# Tuning a nanobody against a bacterial MarR family regulator

A lysine on one of the target's helices stands out at this site: in the starting model, the nanobody meets it with hydrophobic contacts, a hydrogen bond and a salt bridge. The target is a bacterial MarR family transcriptional regulator, possibly just one domain of it.

Target sequence: MELDNCINYLLSTSQNRVFKHFKSLLSPYNITPAEYGVLNCLINSNLNTPKAIGNTLNLEPSTISGILDKMSKKDLITRQTDNENRRTVLINSTNKAKDLWPTLEKKAYQLNNHYFANLTNEETVVFKKILLKINKTTF

Starting nanobody (VHH): QVQLQESGGGLVQAGGSLRLSCKASGIFLRNYLVTWYRQAPGKERELVALIDEEGLTATVDSVKGRFTISRDNVQNTVYLEMNNLKPEDTAVYYCNAESFSLRADYWGQGTQVTVSS

All structures and outcomes here come from computation, and none from experiment. Numbering is sequential along each chain and follows no antibody scheme.

The lysine is target Lys129, flanked by Lys128, with hydrophobic Val125 and Leu132 nearby and Glu122 and Lys136 farther out along the helix. Each candidate makes one nanobody mutation in the parent sequence, meaning the best design up to that point, and is compared with that parent.

## 1. p.Asp105Glu

With p.Asp105Glu, predicted affinity is essentially unchanged. Asp105 in CDR3 rests against target Lys136 and forms a salt bridge with it. The longer glutamate keeps the bridge but loses the close packing, which suggests that either acid can serve this flexible lysine. The parent sequence stays.

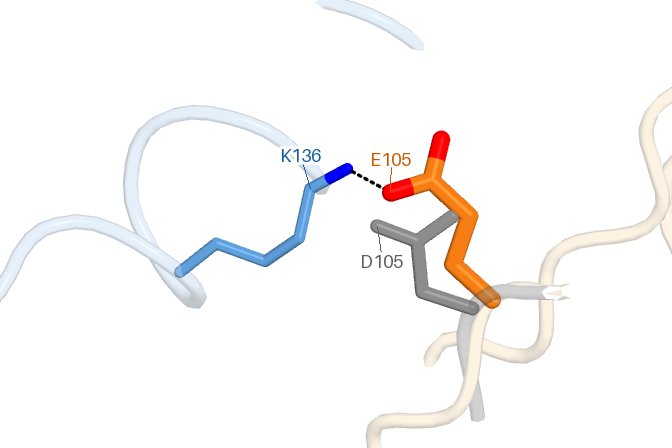
Close-up of p.Asp105Glu with target Lys136, showing the old side chain in gray, the new one in orange and the target in blue. These views use one predicted model apiece and draw its polar contacts as dashes; only those that persist from model to model count as bonds in the text.

## 2. p.Glu54Asp

Predicted affinity decreases with p.Glu54Asp. Glu54 in CDR2 only grazes target Tyr109, yet shortening it by one methylene leaves the complex without a reliable placement. Such a faint contact does not explain the loss, and the mutation is dropped.

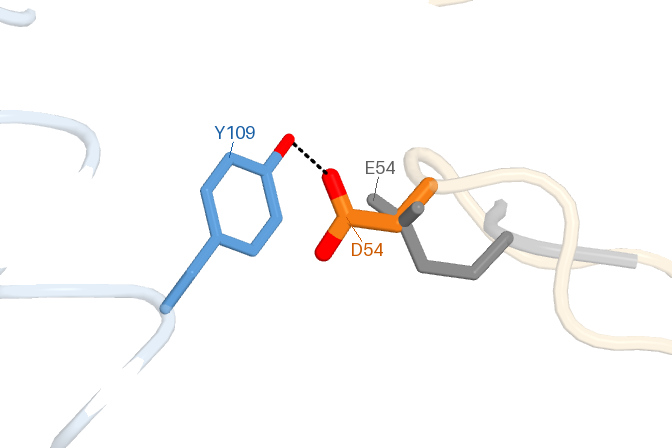
Close-up of p.Glu54Asp with target Tyr109.

## 3. p.Phe100His

The mutation p.Phe100His leaves predicted affinity about level. Phe100 in CDR3 lies against target Leu131, Leu132 and Asn135. The smaller, more polar histidine keeps only Asn135, and binder Asp105 loses its packing against target Lys136. The leucine contacts may therefore matter less than they appear to. The parent sequence retains Phe100.

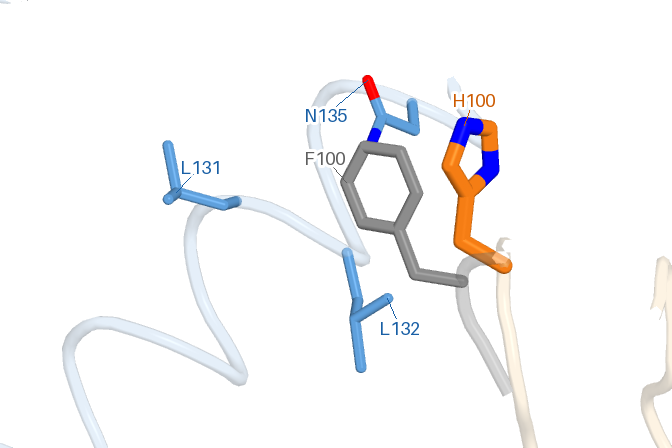
Close-up of p.Phe100His with target Leu131, Leu132 and Asn135.

## 4. p.Leu56Asn

Predicted affinity increases with p.Leu56Asn. Leu56 in CDR2 contacts target Asn121, Thr124 and Val125, while asparagine keeps just the polar Asn121 and Thr124, plausibly good company for an amide. Binder Asp52 now meets Val125, and framework Asp61 no longer sits near the like charge of target Glu122. Any of these shifts could contribute. This candidate becomes the parent sequence.

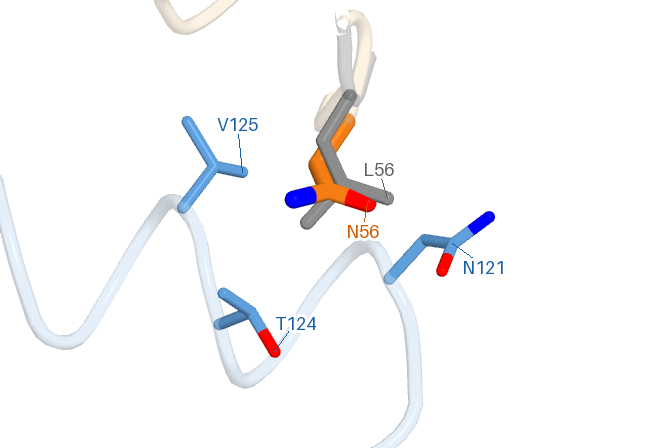
Close-up of p.Leu56Asn with target Asn121, Thr124 and Val125.

## 5. p.Leu50His

For p.Leu50His, predicted affinity is much lower. Leu50 in CDR2 makes a hydrophobic contact with target Val125, whereas the histidine variant has no trustworthy binding geometry. A rigid, polar ring is probably a poor match for this aliphatic surface, so Leu50 remains.

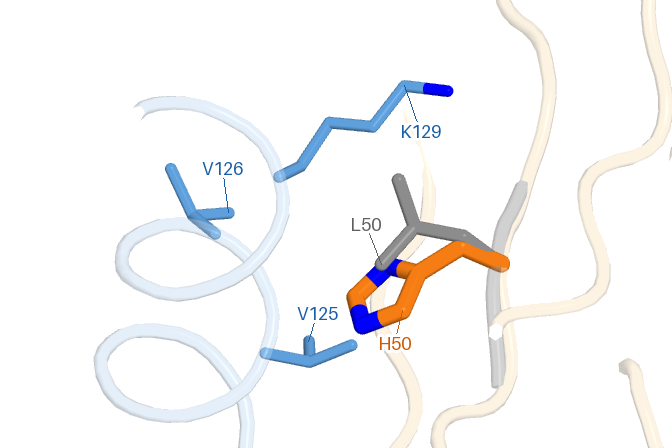
Close-up of p.Leu50His laid onto the parent's pose, with target Val125, Val126 and Lys129.

## 6. p.Ser101Gln

Predicted affinity decreases sharply with p.Ser101Gln. Ser101 in CDR3 just brushes target Thr56, and with glutamine the position of the nanobody becomes uncertain. The longer side chain might crowd the target or disturb the loop, but the contacts do not establish a cause. Serine stays.

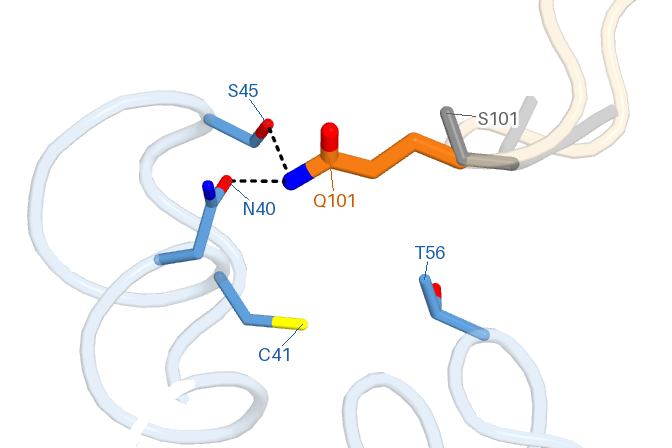
Close-up of p.Ser101Gln with target Asn40, Cys41, Ser45 and Thr56.

## 7. p.Ala58Val

The candidate carrying p.Ala58Val has much lower predicted affinity. Ala58 in CDR2 sits against target Glu122. Valine keeps that contact and adds target Val125, but framework Leu47 comes away from target Lys129. The branched side chain may act as a wedge, gaining a local contact at the expense of the wider fit. It is not carried forward.

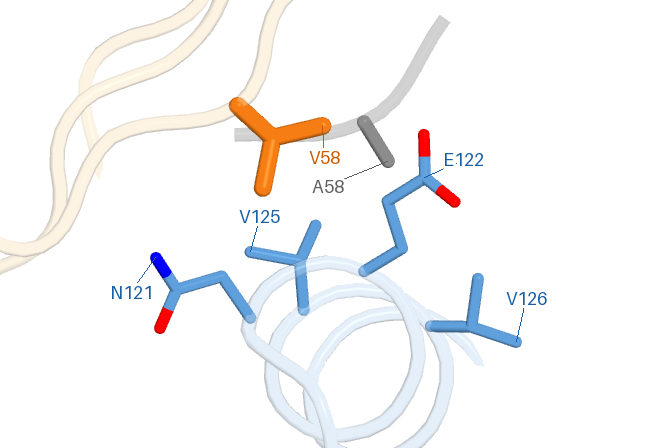
Close-up of p.Ala58Val with target Asn121, Glu122, Val125 and Val126.

## 8. p.Leu50Tyr

With p.Leu50Tyr, predicted affinity decreases steeply. Tyrosine replaces the leucine that covers target Val125, and no dependable arrangement of the complex emerges. Together with the histidine result, this suggests that the space accommodates rings poorly. The parent sequence is unchanged.

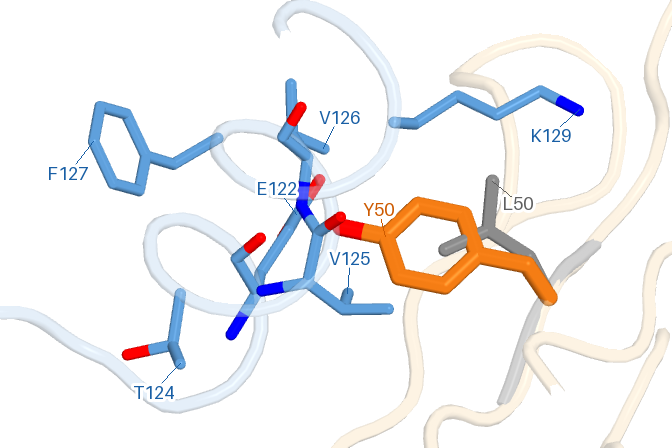
Close-up of p.Leu50Tyr laid onto the parent's pose, with target Glu122, Thr124, Val125, Val126, Phe127 and Lys129.

## 9. p.Thr57Asn

Predicted affinity is higher with p.Thr57Asn. Both side chains at this CDR2 position merely skim target Asn121, Glu122 and Val125. The difference appears in CDR1, where Leu33 gains a contact with target Lys128, so the benefit may come indirectly from how the nanobody seats itself. Asn57 joins Asn56 in the new parent sequence.

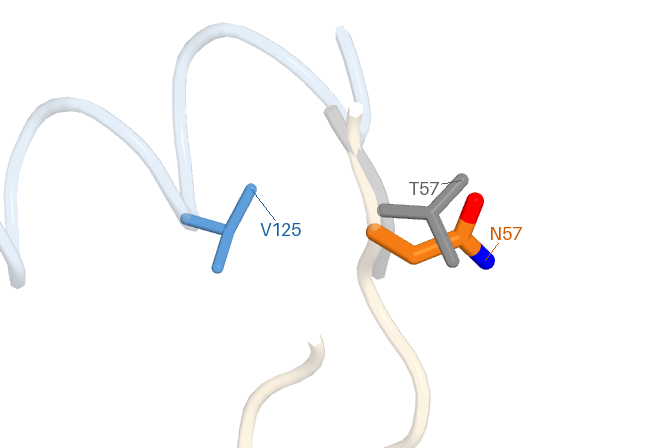
Close-up of p.Thr57Asn with target Val125.

## 10. p.Ala58Asn

Introducing p.Ala58Asn makes predicted affinity much lower. Asparagine keeps alanine's contact with target Glu122 and also reaches target Val126. However, binder Leu33 loses target Lys128, and binder Phe100 loses target Leu131. Since hydrophobic and polar replacements both disturb other contacts, size is the likely problem. Ala58 is kept.

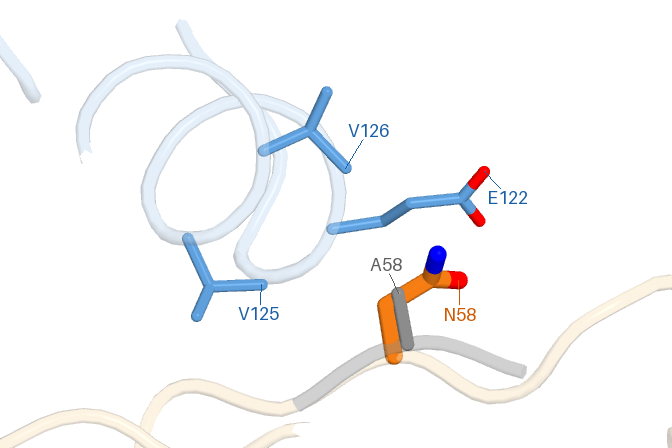
Close-up of p.Ala58Asn with target Glu122, Val125 and Val126.

## 11. p.Leu33Pro

Predicted affinity decreases greatly with p.Leu33Pro. In the parent sequence, Leu33 of CDR1 nestles against target Lys128, Lys129 and Leu132, a sensible setting because lysine's stem is hydrocarbon. The proline variant cannot be placed with confidence. Proline has less reach and may also distort the backbone. Leucine stays.

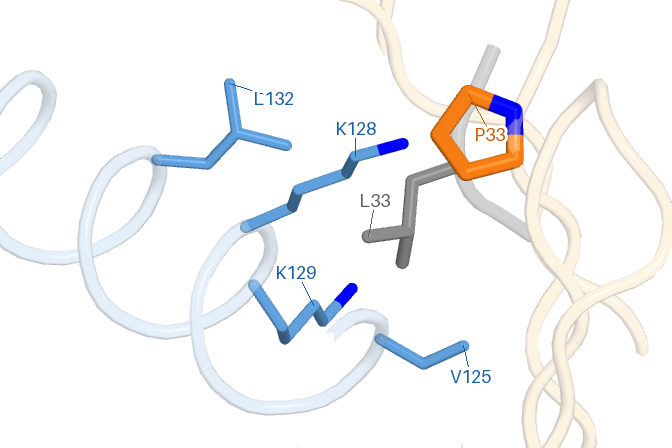
Close-up of p.Leu33Pro with target Val125, Lys128, Lys129 and Leu132.

## 12. p.Asn57His

Predicted affinity holds roughly steady with p.Asn57His. Like asparagine, histidine makes only glancing contact with target Asn121, Glu122 and Val125. This part of CDR2 seems loose enough to accept a ring, though without benefit, and the parent sequence keeps Asn57.

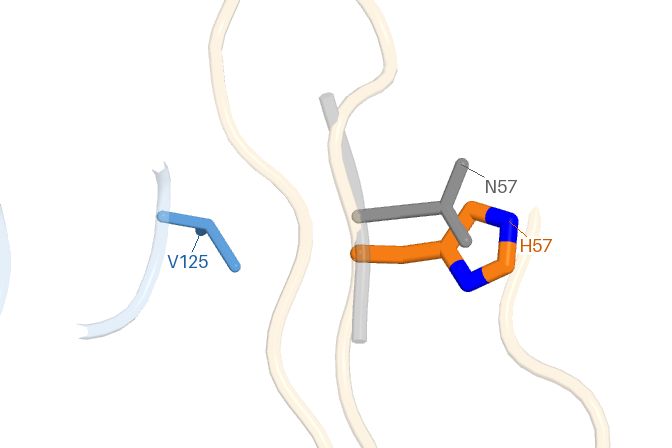
Close-up of p.Asn57His with target Val125.

## 13. p.Leu33Asp

For p.Leu33Asp, predicted affinity is far lower. An acid beside target Lys128 and Lys129 could in principle form salt bridges, but the modelled complex becomes unreliable. As with proline, the likely cost is losing leucine's hydrophobic cover over the lysine stems and target Leu132. The mutation is discarded.

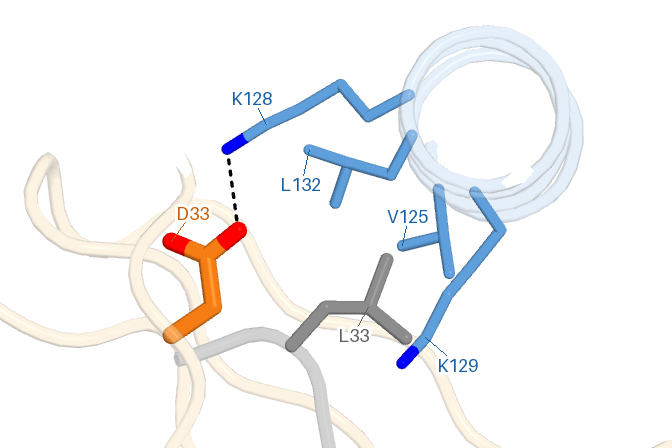
Close-up of p.Leu33Asp with target Val125, Lys128, Lys129 and Leu132.

## 14. p.Leu50Val

The mutation p.Leu50Val makes little difference to predicted affinity. In this parent sequence, Leu50 contacts both target Val125 and Lys129. Valine keeps only Val125, and binder Leu33 also loses Lys129. A smaller aliphatic group thus appears acceptable where rings are not, but Leu50 is retained.

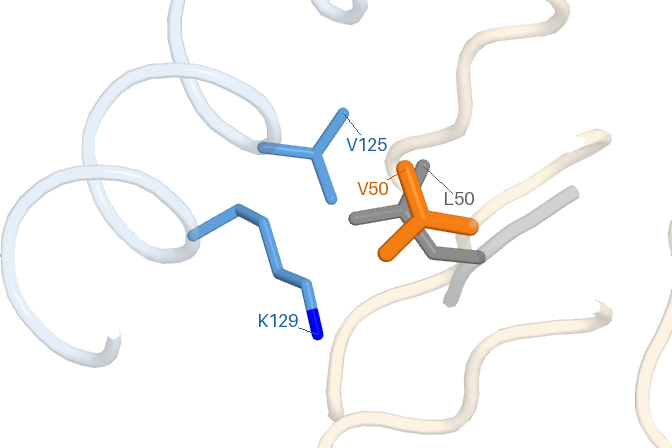
Close-up of p.Leu50Val with target Val125 and Lys129.

## 15. p.Glu53Gln

With p.Glu53Gln, predicted affinity increases. Glu53 in CDR2 forms a salt bridge with target Lys128, which neutral glutamine hardly contacts, so the contacts alone do not explain the gain. Binder Asp52 still pairs with that lysine, and a neighboring acid may bring more repulsion and desolvation cost than attraction. This candidate becomes the parent sequence.

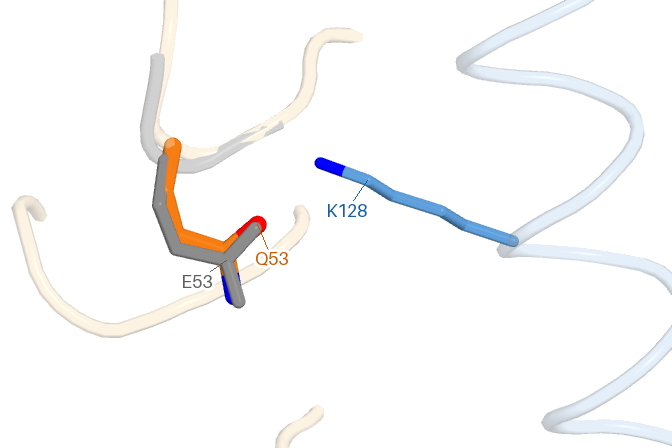
Close-up of p.Glu53Gln with target Lys128.

## 16. p.Leu102Arg

Predicted affinity stays about the same with p.Leu102Arg. Neither side chain at this CDR3 position makes a persistent contact with the target, which probably explains why such a different chemistry is tolerated. The parent sequence keeps Leu102.

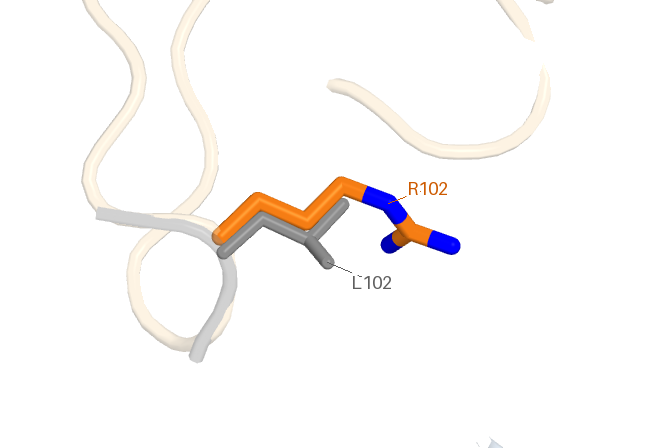
Close-up of p.Leu102Arg, with no target residue near enough to be drawn.

## The resulting design

The best design is candidate 15, carrying p.Glu53Gln + p.Leu56Asn + p.Thr57Asn, all in CDR2. Its predicted affinity is much higher than that of the starting nanobody, and its interface is modelled with confidence.

Final sequence: QVQLQESGGGLVQAGGSLRLSCKASGIFLRNYLVTWYRQAPGKERELVALIDQEGNNATVDSVKGRFTISRDNVQNTVYLEMNNLKPEDTAVYYCNAESFSLRADYWGQGTQVTVSS

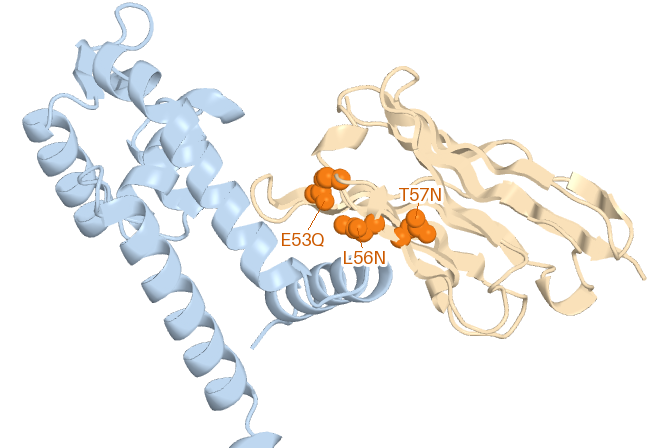
The whole final complex, with the target in pale blue, the nanobody in pale orange and side chains that differ from the start as orange spheres.

## What this target wants from a binder

The predictions favor aliphatic cover for the middle of the target helix. Binder Leu33 spans target Lys128, Lys129 and Leu132, while binder position 50 suits leucine or valine against target Val125.

Polar partners surround this core. Binder Thr35 and Tyr37 hydrogen-bond to target Lys129, and binder Glu98 bridges target Lys129 and Lys136. Binder Asp52 pairs with target Lys128, binder Lys64 with target Glu122, and binder Arg103 hydrogen-bonds to the backbone of target Asn55. These positions are never mutated, so their importance is inferred from the structure alone. Binder position 105 accepts either acid opposite target Lys136, and position 100 accepts phenylalanine or histidine beside target Asn135.

At the CDR2 edge, the predictions favor neutral amides at 53, 56 and 57, with histidine about equal at 57, and a small alanine at 58. They argue against rings at binder position 50, proline or aspartate at 33, added bulk at 58, glutamine at 101 and aspartate at 54. Judge each mutation by the whole interface, since an added contact can accompany lower predicted affinity, and a lost salt bridge can accompany higher.